Researcher: The target is maltodextrin glucosidase from Escherichia coli, possibly a single domain of it: MLYAEDNVVVFVRVLNQQRVLVAINRGEACEVVLPASPFLNVAQWQRKEGHGQLTNGILALPAISATVWMN

The starting antibody Fv, numbered sequentially along each chain, is: VH: QVQLVQSGAEVKKPGASVKVSCKVSGYTIRKVGVHWVRQAPGKGLEWMGGFEPLIDETIYAQKFQGRVTMTEDTSTDTAYMELSSLRSEDTAVYYCATLQYIRGSPPVLTPWGQGTLVTVSS VL: QSVVTQPPSVSAAPGQKVTISCSGSSSKVLSYGVSWYQQLPGTAPKLLIYDNNKRPSGIPDRFSGSKSGTSATLGITGLQTGDEADYYCGTVDSSLEAIVFGGGTKLTVL

Modeller: All structures and effects here are predicted, and none is measured.

Researcher: Which way do heavy-chain P53L and I55G together shift affinity?

Modeller: Sharply downward, by prediction. In CDR-H2, P53 only grazes target M1, while I55 rests against target V12 and L40. The variant has no reliable pose. Glycine removes that hydrophobic side chain and leucine may distort the loop, but their effects cannot be separated.

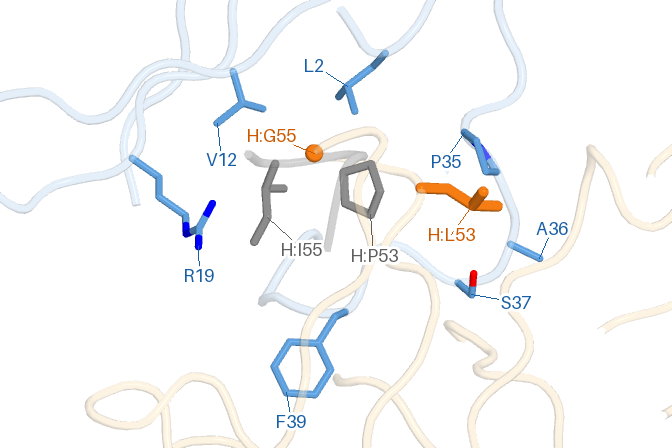
Heavy-chain P53L and I55G near target V12 and F39, with old side chains gray, new ones orange and target residues blue. Each close-up shows one of several predicted models, with close polar atoms joined by dashes; only those that persist from model to model count as bonds in the text.

Researcher: Does heavy-chain E52N improve, impair or maintain binding?

Modeller: It is predicted to impair binding severely. E52 in CDR-H2 lies against target F39, and with asparagine no convincing complex forms. Glutamate's length, charge or both may matter.

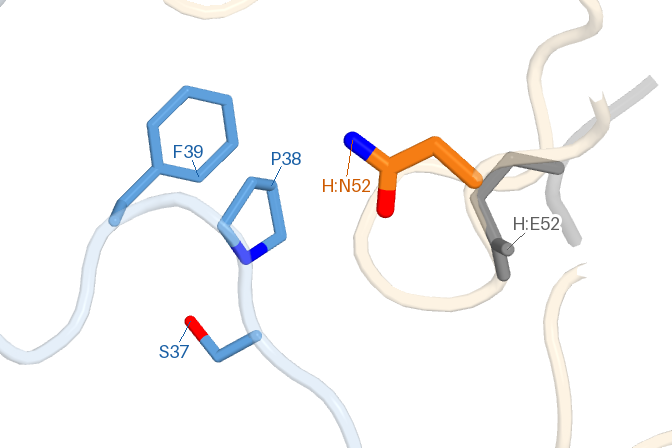
Heavy-chain E52N beside target S37, P38 and F39.

Researcher: Would light-chain Y32N raise or lower binding?

Modeller: Neither, most likely. Asparagine keeps this CDR-L1 position's contact with target P38, while light-chain S94 trades packing on P38 for a hydrogen bond to its backbone. The aromatic ring seems dispensable.

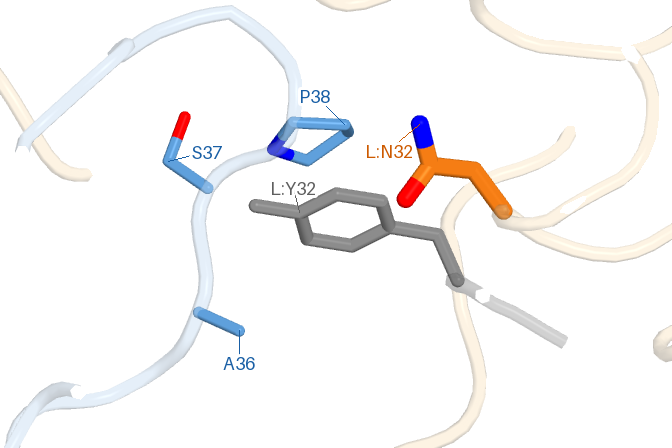
Light-chain Y32N beside target A36, S37 and P38.

Researcher: With heavy-chain L54V and I102L plus light-chain S31G, would binding get stronger?

Modeller: No, it is expected to stay about the same. Heavy-chain L54 touches target L2 and P35; valine keeps L2 and exchanges P35 for S37 and L40, perhaps an even trade. The other substituted positions have no lasting target contact before or after.

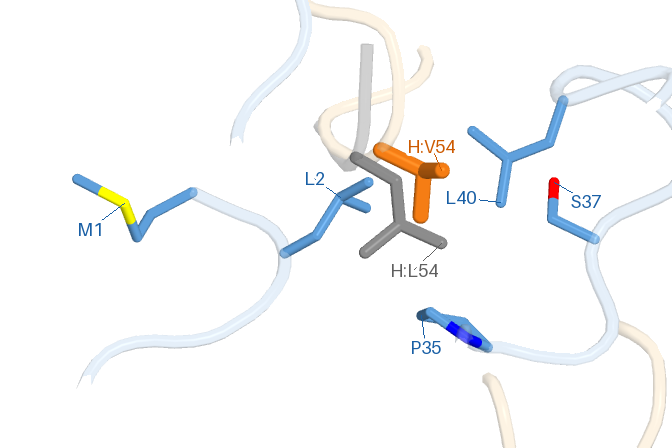
Heavy-chain L54V among target L2, P35, S37 and L40.

Researcher: Do heavy-chain E57T, I59L and Y101S disrupt association?

Modeller: No, predicted association is about unchanged, though the pose shifts. T57 touches target V12, replacing glutamate's V14 contact and R19 salt bridge. L59 keeps target F39 and adds R19. In CDR-H3, S101 loses tyrosine's packing and hydrogen bond with target S37. New contacts may compensate, including a hydrogen bond from heavy-chain D56 to the target M1 backbone. The starting sequence remains the best design so far.

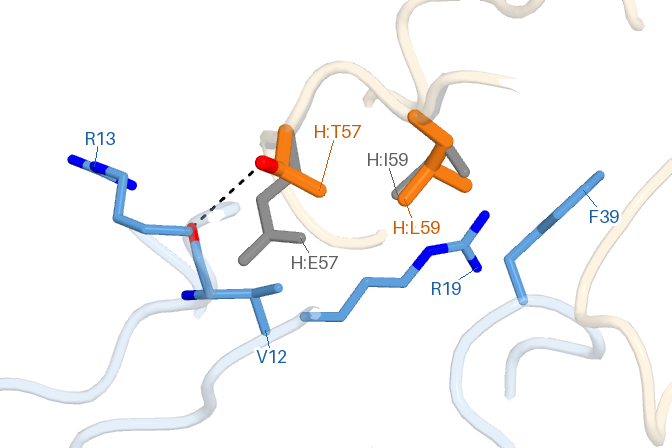
Heavy-chain E57T and I59L near target V12, R19 and F39, with the old binder laid onto the new pose.

Researcher: Where do heavy-chain Y101R and light-chain Y32D move affinity?

Modeller: Downward, in the model. The tyrosines meet target S37 and P38 respectively, and the variant finds no dependable pose. Charges may suit this uncharged loop poorly, though either substitution could be responsible.

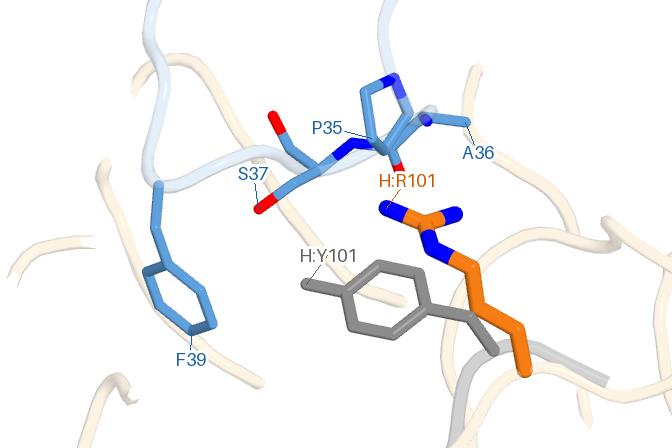
Heavy-chain Y101R near target P35, A36 and S37, with the variant laid onto the earlier design's pose.

Researcher: How does heavy-chain E52D affect binding?

Modeller: It likely impairs it. Aspartate keeps the charge but is shorter than the glutamate that reaches target F39, and the pose becomes uncertain. Charge alone appears insufficient.

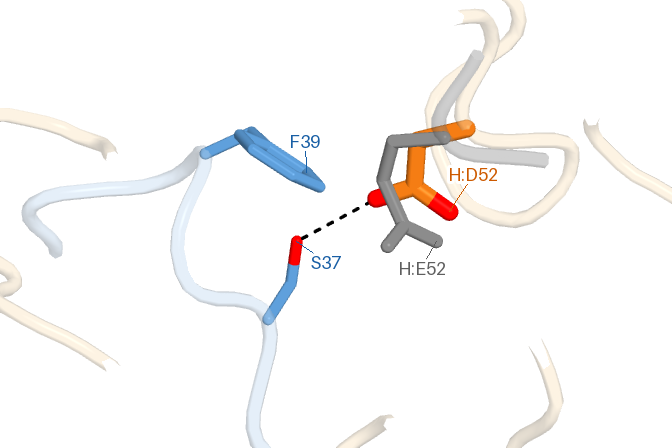
Heavy-chain E52D beside target S37 and F39.

Researcher: Would heavy-chain L99D be expected to raise or lower binding?

Modeller: Lower it, most likely. L99 in CDR-H3 only brushes target F39, yet aspartate leaves no credible pose. A carboxylate may be costly beside that hydrophobic ring, or may unsettle the antibody loop.

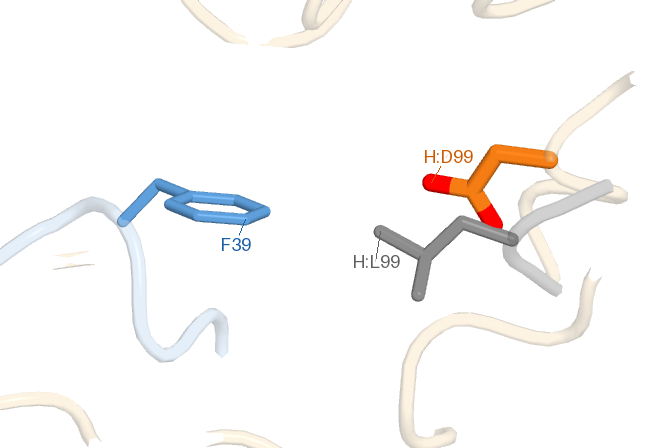
Heavy-chain L99D beside target F39.

Researcher: Would heavy-chain P107R strengthen binding?

Modeller: No, it is predicted to weaken it. P107 in CDR-H3 sits against target P38, and the arginine variant has no settled pose. A long, charged side chain probably replaces neither proline's compact surface nor its backbone rigidity.

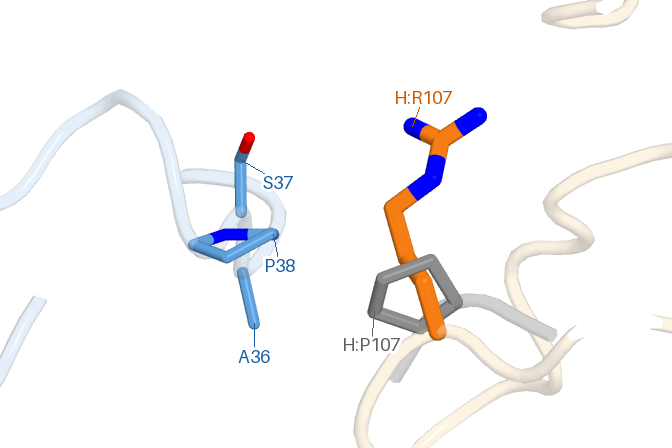
Heavy-chain P107R beside target A36, S37 and P38.

Researcher: Does light-chain Y32F disrupt association?

Modeller: No, modelled association is essentially unaffected. Phenylalanine keeps target P38 and also touches S37. The hydroxyl seems unnecessary, and the starting design stays.

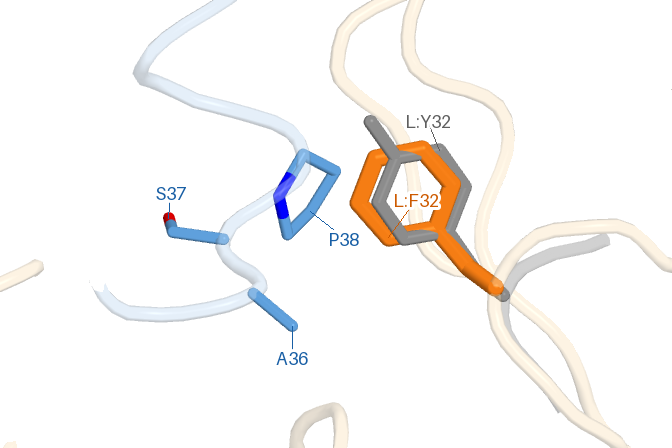
Light-chain Y32F beside target A36, S37 and P38.

Researcher: In which direction do heavy-chain P53A and G104L shift affinity?

Modeller: Upward; affinity likely rises. Alanine, like proline, only skims target M1. In CDR-H3, G104 scarcely reaches target A36, whereas leucine packs against V33 and P35 and forms a backbone-to-backbone hydrogen bond with A36. Heavy-chain Y101 also gains target P35 and A36. Covering this hydrophobic patch plausibly explains the gain, although leucine is not tested alone. Both substitutions carry forward.

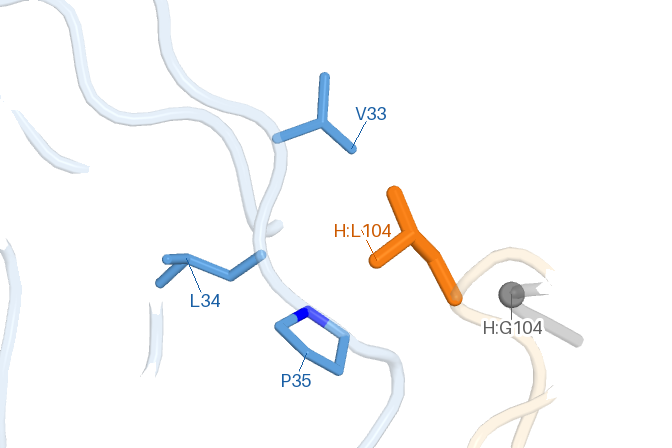
Heavy-chain G104L beside target V33, L34 and P35.

Researcher: On that design, do heavy-chain L54N, Q100T and S105G improve, impair or maintain binding?

Modeller: They likely improve it. N54 keeps target L2 but gives up P35. Position 100 stays without a steady target contact, and 105 still just brushes target A36. Meanwhile, heavy-chain E52 gains a hydrogen bond to target S37. The loops may settle better, but no single substitution can be credited. This becomes the best design so far.

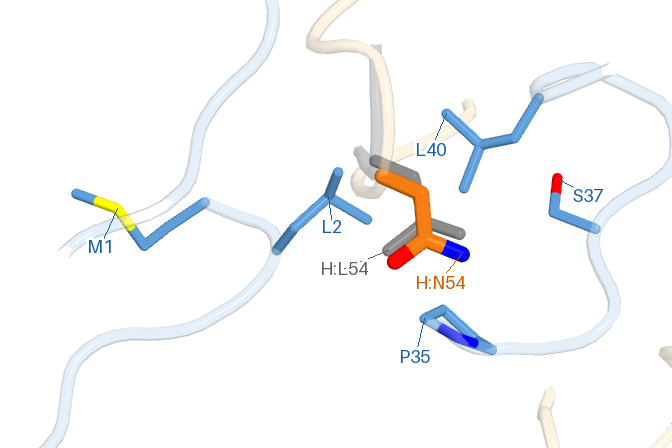
Heavy-chain L54N near target L2, P35 and S37.

Researcher: Would heavy-chain Y101L and P107I raise or lower binding?

Modeller: Lower it greatly, according to the prediction. Y101 covers target P35 through S37 and hydrogen-bonds to S37, while P107 meets target P38. No trustworthy pose remains. Leucine cannot supply that side-chain hydrogen bond and isoleucine lacks proline's ring, so hydrophobicity alone seems inadequate.

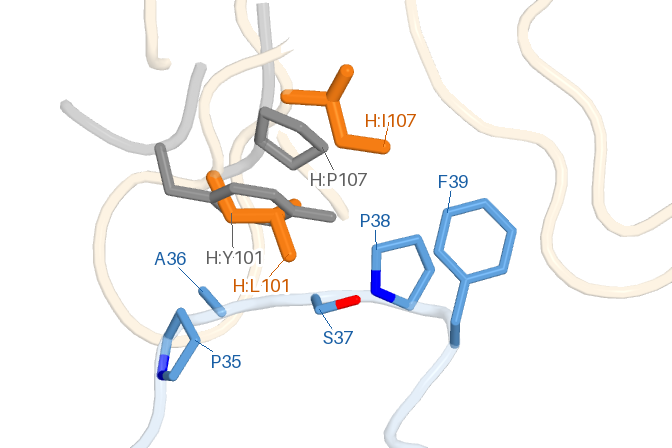
Heavy-chain Y101L and P107I along target P35 to F39, with the variant laid onto the earlier design's pose.

Researcher: If the binder carried heavy-chain E52I and E57Q, would it bind more strongly?

Modeller: No, predicted binding is much weaker, with no clear pose. Isoleucine cannot reproduce E52's hydrogen bond to target S37, and neutral glutamine cannot keep E57's salt bridge with target R19. The earlier results make position 52 the likelier cause, though this pair cannot prove it.

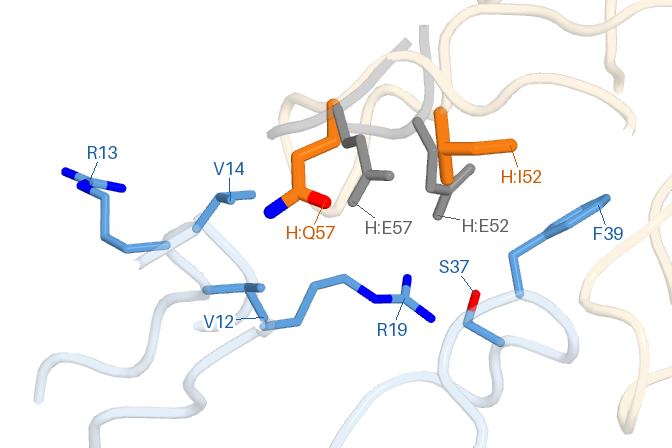
Heavy-chain E52I and E57Q near target R19, S37 and F39.

Researcher: Do heavy-chain A53T and I55L disrupt association?

Modeller: Yes, the computed association weakens. T53 still only grazes target M1, and L55 keeps isoleucine's contacts with target V12, F39 and L40 while adding R19. The contacts do not explain the drop, and neither substitution is kept.

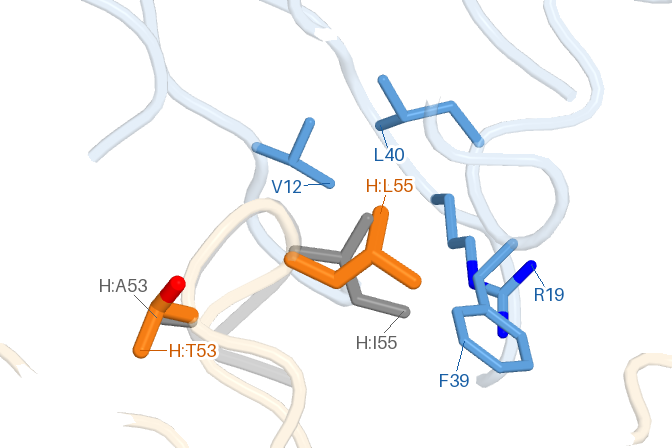
Heavy-chain A53T and I55L near target V12, R19, F39 and L40.

Researcher: Which way does light-chain V92S shift affinity?

Modeller: Upward, by prediction, and it carries forward. In CDR-L3, serine touches target P38 as valine does, while heavy-chain I55 loses target F39. A smaller, polar side chain may fit better, but the contacts reveal no clear reason.

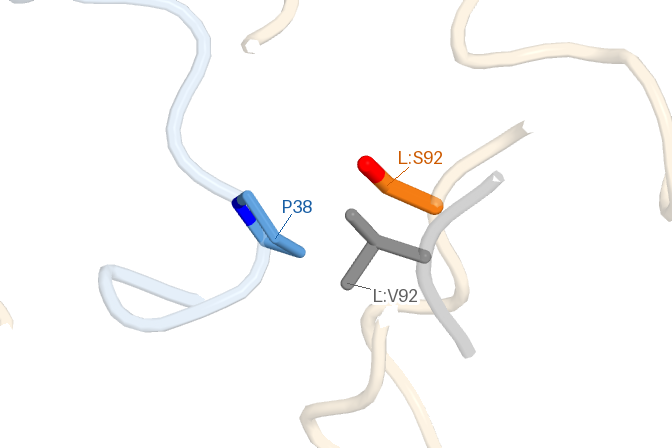
Light-chain V92S beside target P38.

Researcher: Which design is best overall?

Modeller: The one combining heavy-chain P53A, L54N, Q100T, G104L and S105G with light-chain V92S. It is predicted to bind far better than the start, with moderate confidence in its interface.

Its sequence is: VH: QVQLVQSGAEVKKPGASVKVSCKVSGYTIRKVGVHWVRQAPGKGLEWMGGFEANIDETIYAQKFQGRVTMTEDTSTDTAYMELSSLRSEDTAVYYCATLTYIRLGPPVLTPWGQGTLVTVSS VL: QSVVTQPPSVSAAPGQKVTISCSGSSSKVLSYGVSWYQQLPGTAPKLLIYDNNKRPSGIPDRFSGSKSGTSATLGITGLQTGDEADYYCGTSDSSLEAIVFGGGTKLTVL

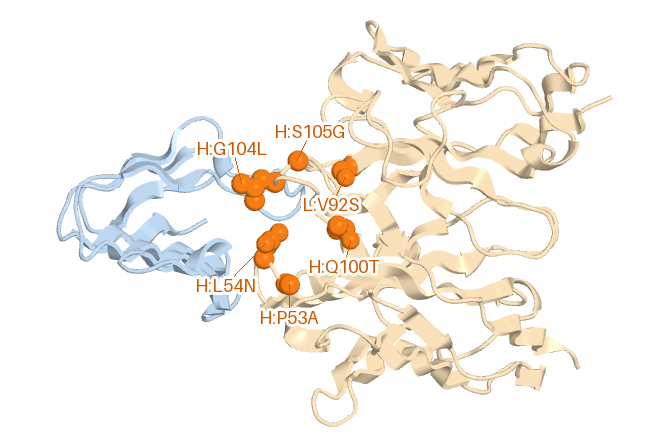
The final complex, with target pale blue, binder pale orange and side chains that differ from the start as orange spheres.

Researcher: What does this target want from a binder?

Modeller: The predictions favor enclosing the target loop from P35 to L40. Target F39 is surrounded by heavy-chain H35, W47, E52 and I59, and light-chain E97. Target P38 favors proline at heavy-chain 107 and serine over valine at light-chain 92, while light-chain 32 accepts tyrosine, phenylalanine or asparagine.

On the heavy chain, the favored design has glutamate at 52 and tyrosine at 101 hydrogen-bonding to target S37, leucine at 104 covering target V33 and P35, and isoleucine at 55 against target V12 and L40. Heavy-chain E57 and light-chain E97 pair with target R19, although a shifted pose tolerates losing E57 and Y101.

The predictions argue against replacing heavy-chain E52 or P107 and against aspartate at heavy-chain 99. More tentatively, since these substitutions come only in combinations, they discourage changing heavy-chain I55 or adding charge at heavy-chain 101 and light-chain 32.